User: The target is the chaperone modulatory protein CbpM from Maricaulis, possibly one domain of it: MSENLTANEIIDAVAALTAERLTTYIEIGIIMPIQGEAGPLFAPVDCARLQLICELEQSHELADEALEMVMSLVDQLHSARADLQALGAAVDAQPVAVREQVLAAWRARRGG
The starting minibinder is: SRERRRYRRAFFAVLLLALAVVAKGGMGPAERRAAERIVREAYRAGLLTELNFRQAMRFVDVLERIPSMSYVESLQELHRFLKQVREENEAA

Computed backbone of the complex, before any changes:
Amino acid sequence: MSENLTANEIIDAVAALTAERLTTYIEIGIIMPIQGEAGPLFAPVDCARLQLICELEQSHELADEALEMVMSLVDQLHSARADLQALGAAVDAQPVAVREQVLAAWRARRGG
Amino acid sequence: SRERRRYRRAFFAVLLLALAVVAKGGMGPAERRAAERIVREAYRAGLLTELNFRQAMRFVDVLERIPSMSYVESLQELHRFLKQVREENEAA
């Protein structure tokens, strides 16, 4: 299990990644690092995303907007169900009143 | 070369369209068929080399497996697929 990485560490870990490109990916929102006290920190999932992003850019000469679109579609494809399961677990850890309020709001959005 | 860039652009466009169909509709039999049709129509139109056609069909297989993977596994699978395509193209 990998630990969070600093910017310098992730640049070293991901082939073809530069500081300039990393800054761009953060600015356009396709990488969202954790804000640490000494600077941004990157989780293991960020490493996997950066590997994919750099491969896409290297192989296909994509503009930044196209990279955004691809990563949004990849995230959509994976399915919100995994994210909903994680969110559901977090909600289940809350007091019953909070959990019931969230579930009521969620049902209202799905069908009214 | 100019011809290689045209094939590369068409290939990426086909992959992106297949991804969009599956991402928007969720992966099911109808979405798989639609993604396959995009690839086959592009090949019939002369937009894909035979190698690119086979690679695009493999991509559809990858897309079908993504929803059953963890998020990190799906990112790694897509990265591996694209790296393999690049290596195959360089070897050809």
Where do they meet?

Reply: Binder helices 1 and 4 lie against a mostly helical site. Its nonpolar residues include target L52, V70, L73, V74 and L77, with polar ones such as R49, E55, H60, D75 and H78 alongside. All structures and binding outcomes here come from computation, and none is an experimental measurement. Each step is compared with the baseline, the best design up to that point.

User: How would the binder substitution F12->M change engagement with the target?

Reply: It strengthens predicted engagement and becomes the baseline. In helix 1, F12 rests against target H60, L62 and V70, while methionine keeps only H60 and L62. Meanwhile, binder L16 reaches target V70, and binder L82 gains packing and a backbone hydrogen bond with target H60. The slimmer, flexible side chain may let its neighbours settle closer.

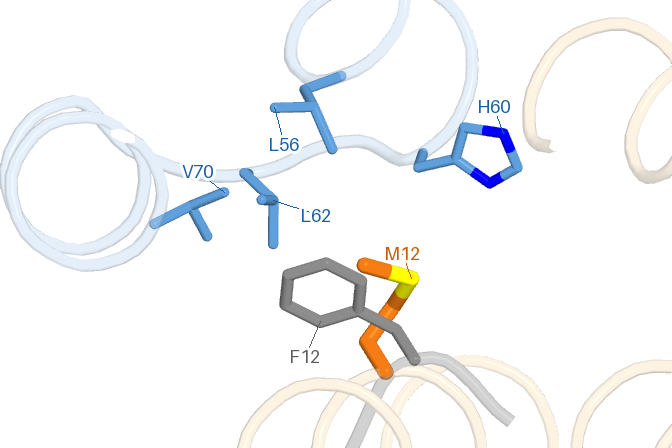
F12->M, with the old side chain gray, the new one orange, and target L56, H60, L62 and V70 blue. Each close-up shows one of several predicted models, with close polar atoms joined by dashes; some don't hold up in repeat predictions, and the text doesn't count them.

User: Might the S68->L/Y71->L/H79->E variant be expected to bind more poorly?

Reply: Yes, far poorer binding is expected, with no reliable placement on the target, so the baseline stays. Binder S68, in a loop, only grazes target R81. In helix 4, Y71 hydrogen-bonds to target R49 and D75, which leucine's side chain cannot do, and H79 lies against target E55, which could repel glutamate. Either may matter, but their effects are not separated.

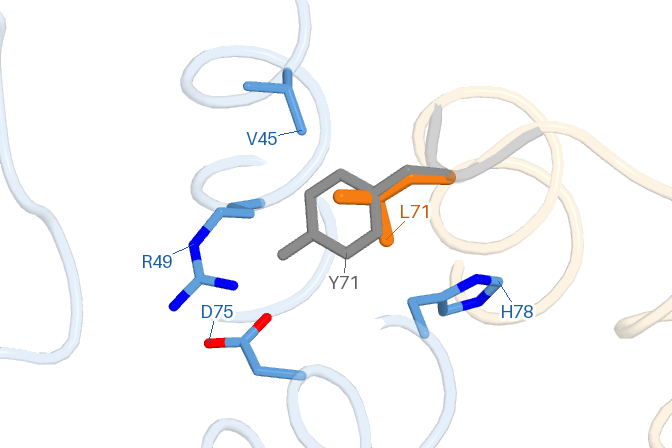
Y71->L beside target V45, R49, D75 and H78.

User: Does L16->I show enhanced affinity over the baseline?

Reply: Yes, predicted affinity is enhanced, and the substitution is kept. Leucine at this helix 1 position touches target V70, while isoleucine touches both M69 and V70. Branching nearer the backbone seems to fit this nonpolar patch better.

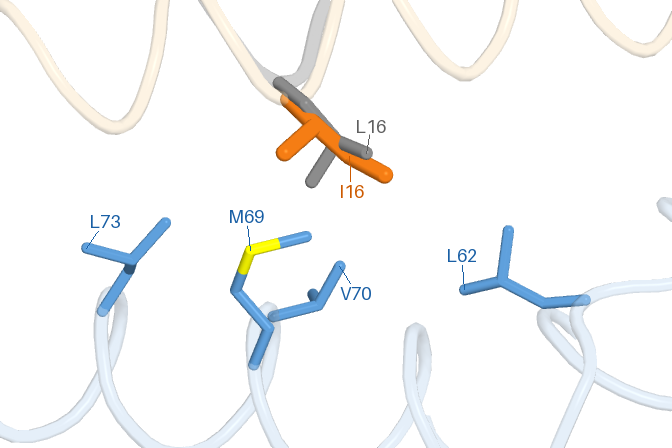
L16->I with target L62, M69, V70 and L73.

User: How would L82->V change the interaction?

Reply: It would weaken the modelled interaction, so leucine stays. From helix 4, L82 contacts target L56 and H60, with a backbone hydrogen bond to H60. Valine keeps L56 but loses H60, and both it and binder K83 now meet target E55. It is probably too short to bridge L56 and H60.

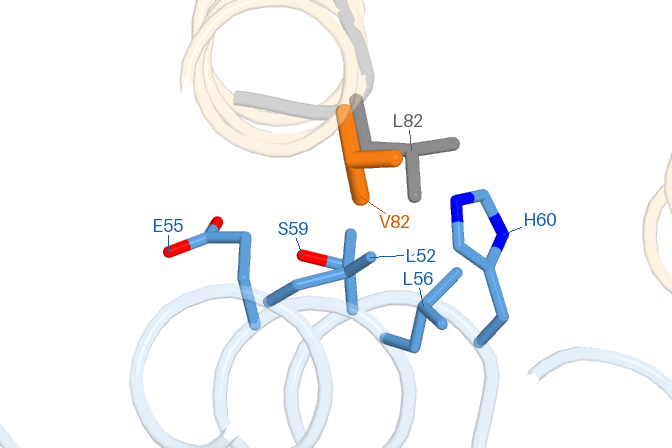
L82->V near target L52, E55, L56, S59 and H60.

User: Does L75->K reduce affinity?

Reply: Yes, predicted affinity falls sharply, and lysine is not kept. L75, in helix 4, sits against target A48 and R49, whereas the variant has no dependable bound arrangement. A likely cause is a positive charge forced into a largely nonpolar spot beside an arginine.

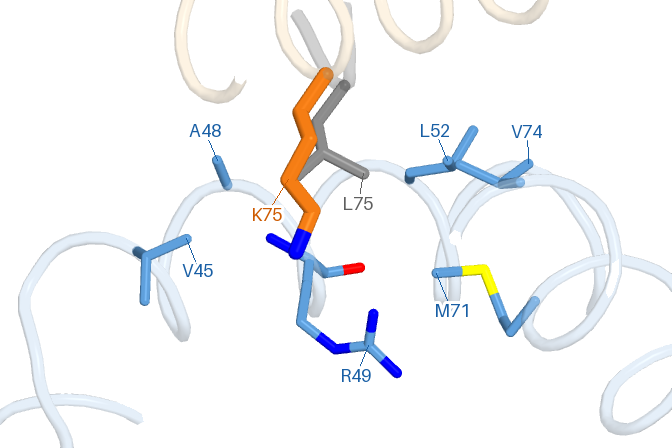
L75->K laid onto the baseline pose, with target A48, R49, L52 and V74.

User: How would R86->Q change engagement?

Reply: It leaves computed engagement about unchanged, and the baseline stands. R86, in helix 4, forms a salt bridge with target E55 and a hydrogen bond to S59. Glutamine loses both but still touches S59, while binder K83 picks up contact with E55. The salt bridge appears dispensable, perhaps because water competes for it.

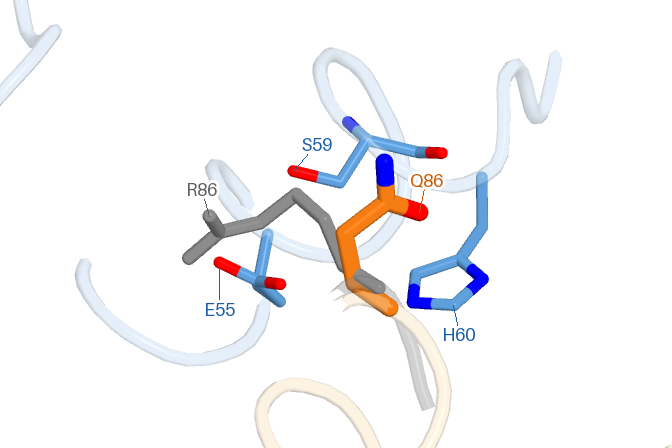
R86->Q beside target E55, S59 and H60.

User: Might V22->F be expected to bind more poorly?

Reply: No; predicted binding is similar, and valine stays. V22, in helix 1, leans on target L77, which the larger ring only brushes. The added bulk apparently finds no extra surface to cover.

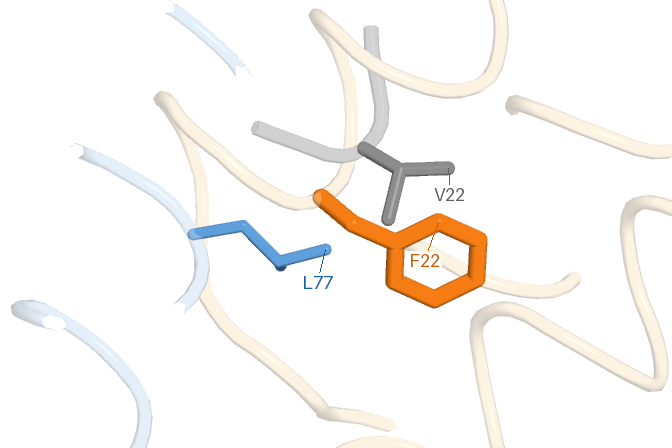
V22->F next to target L77.

User: Does L19->Y show enhanced affinity over the baseline?

Reply: No, predicted affinity is greatly diminished, so leucine remains. L19, in helix 1, contacts target L73, and tyrosine extends to V74 and L77 as well. However, binder A23, I66 and L78 lose their respective contacts with target L73, L77 and V74. The bulky, polar-tipped ring seems to gain its contacts at its neighbours' expense.

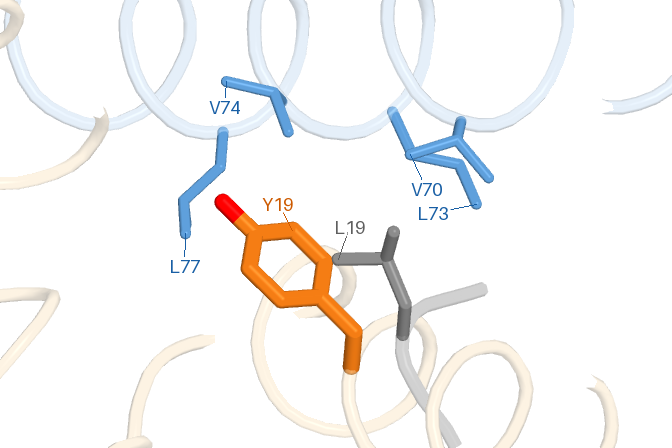
L19->Y among target V70, L73, V74 and L77.

User: How would H79->K change the interaction?

Reply: It is predicted to weaken it, and is set aside. Binder H79 lies across target Q51, L52 and E55. Lysine retains the first two but loses E55, despite their opposite charges. Shape may count for more than charge here.

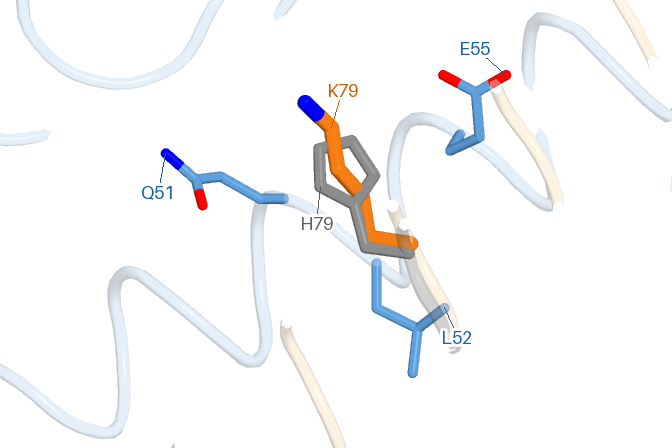
H79->K with target Q51, L52 and E55.

User: Does H79->W reduce affinity?

Reply: No, predicted affinity seems steady, and the baseline keeps histidine. Tryptophan covers the same target residues, Q51, L52 and E55, which suggests that a larger flat ring fits but adds little.

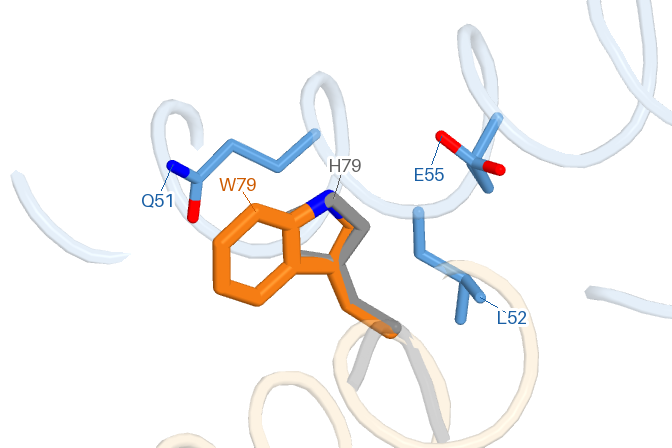
H79->W with target Q51, L52 and E55.

User: How would G25->N change engagement?

Reply: It strengthens modelled engagement and joins the baseline. Neither residue at this helix 1 position makes lasting contact with the target, so the contacts do not explain the gain.

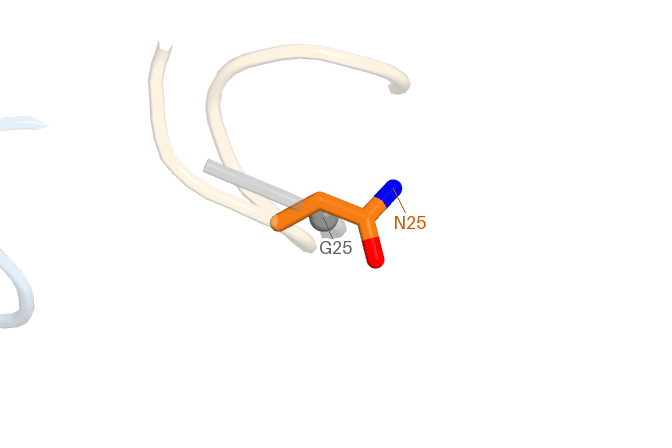
G25->N, with no target residue near enough to draw.

User: Might L19->V/Y71->L/L75->G be expected to bind more poorly?

Reply: Yes, much poorer binding is expected, and none is kept. No trustworthy bound pose emerges. In the baseline, binder L19 touches target L73 and L77, binder Y71 meets target V45, R49, D75 and H78, and binder L75 meets target A48 and R49. Shrinking all three probably strips away packing and hydrogen bonds, and glycine may loosen helix 4, but no single substitution can be blamed.

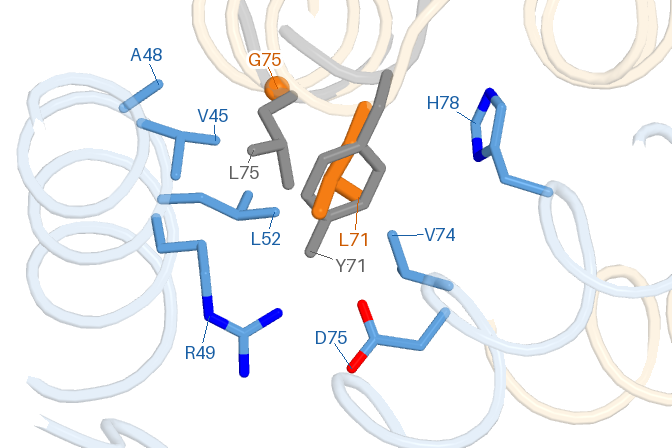
Y71->L/L75->G laid onto the baseline pose, with target V45, A48, R49, D75 and H78.

User: Does A34->E/L47->K/S74->T show enhanced affinity over the baseline?

Reply: Yes, computed affinity is enhanced, and all three carry forward. Binder positions 34, in helix 2, and 47, in a loop, have no persistent target contact before or after. In helix 4, threonine touches and hydrogen-bonds to target H78 just as serine does. The contacts reveal neither the cause nor which substitution matters.

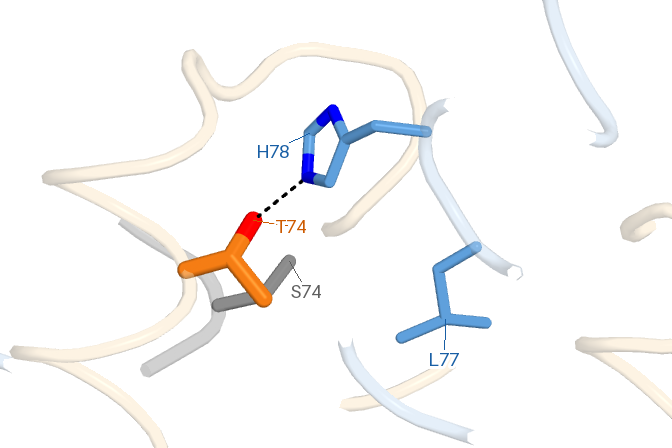
S74->T beside target L77 and H78.

User: How would A30->K/R33->H/Q76->R change the interaction?

Reply: It likely wouldn't change the predicted interaction, and the baseline holds. Binder positions 30 and 33, in helix 2, stay out of regular contact with the target, and position 76 in helix 4 only skims target A48 with either side chain. These positions seem too peripheral to matter much.

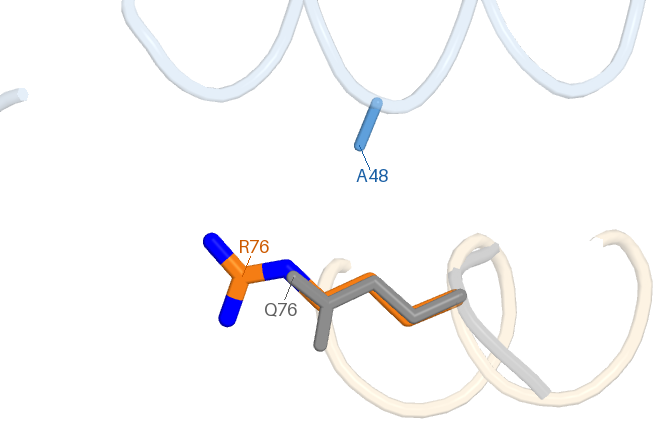
Q76->R near target A48.

User: Does H79->F reduce affinity?

Reply: No, modelled affinity holds steady, and histidine stays. Phenylalanine preserves the contacts with target Q51, L52 and E55. Since it lacks histidine's nitrogens, ring packing is probably what this position supplies.

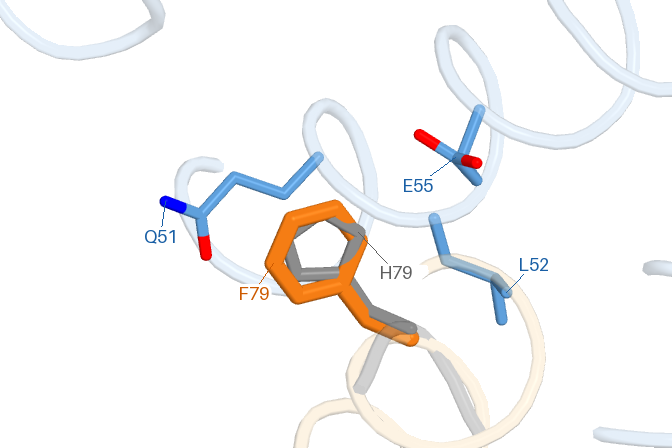
H79->F with target Q51, L52 and E55.

User: How would L19->R change engagement?

Reply: It greatly weakens predicted engagement and is dropped. Leucine rests on target L73 and L77, but arginine finds no stable contact and the binder shifts. Binder M12 loses target H60 and L62, and binder I16 loses target M69. New contacts from binder K83 and R86 to target E55 and Q58, respectively, do not compensate. The nonpolar patch probably cannot accommodate a long, charged side chain.

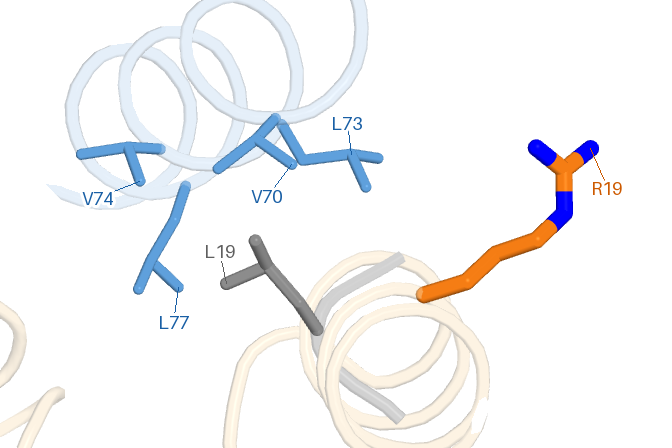
L19->R with target V70, L73, V74 and L77.

User: Might L19->A/E31->R/I66->R be expected to bind more poorly?

Reply: Yes, far poorer binding is expected, leaving the baseline unchanged. Binder A19 loses target L73 and scarcely reaches L77. In helix 3, R66 keeps the backbone hydrogen bond to target R81 but loses isoleucine's contact with L77, while position 31 in helix 2 stays off the interface. Binder A20 and A23 also lose target L73, and binder I16 trades target M69 for L73. Poorer cover of this nonpolar patch is a plausible cause, though the substitutions are not isolated.

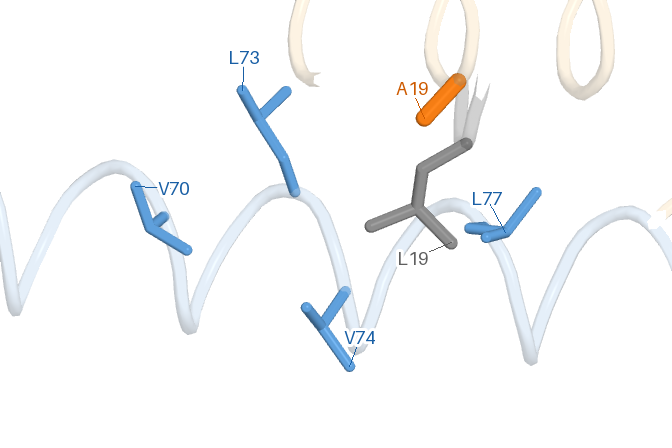
L19->A with target V70, L73, V74 and L77.

User: Which design is best overall?

Reply: The one carrying F12->M/L16->I/G25->N/A34->E/L47->K/S74->T, which is predicted to bind far better than the start and has a confidently modelled interface.
Its sequence is: SRERRRYRRAFMAVLILALAVVAKNGMGPAERREAERIVREAYRAGKLTELNFRQAMRFVDVLERIPSMSYVETLQELHRFLKQVREENEAA

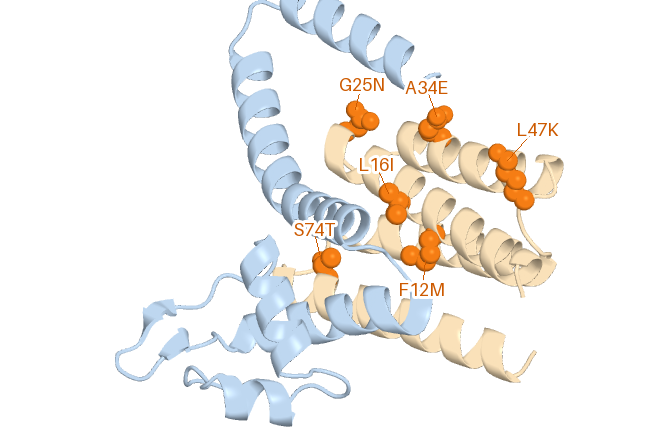
The whole final complex, with the target pale blue, the binder pale orange, and side chains that differ from the start as orange spheres.

User: What does this target want from a binder?

Reply: The predictions favor well-fitted nonpolar side chains along binder helix 1: methionine at 12 against target H60 and L62, isoleucine at 16 against target M69 and V70, and especially leucine at 19 against target L73 and L77. Binder I66 helps cover target L77, while binder I66, P67 and M69 make backbone hydrogen bonds with target R81.

On helix 4, they favor leucine at 75 against target A48 and R49, leucine at 82 spanning target L56 and H60, and a ring at 79, whether histidine, phenylalanine or tryptophan. Binder Y71, hydrogen-bonded to target R49 and D75, looks worth preserving, though it changes only alongside other positions. Binder N25 and the E34/K47/T74 combination are favored for unclear reasons, and positions 22, 76 and 86 tolerate the substitutions tried.

The predictions argue against positive charge at binder 19, 75 or 79, a bulky ring at 19, a shorter side chain at 82, and shrinking several central residues at once.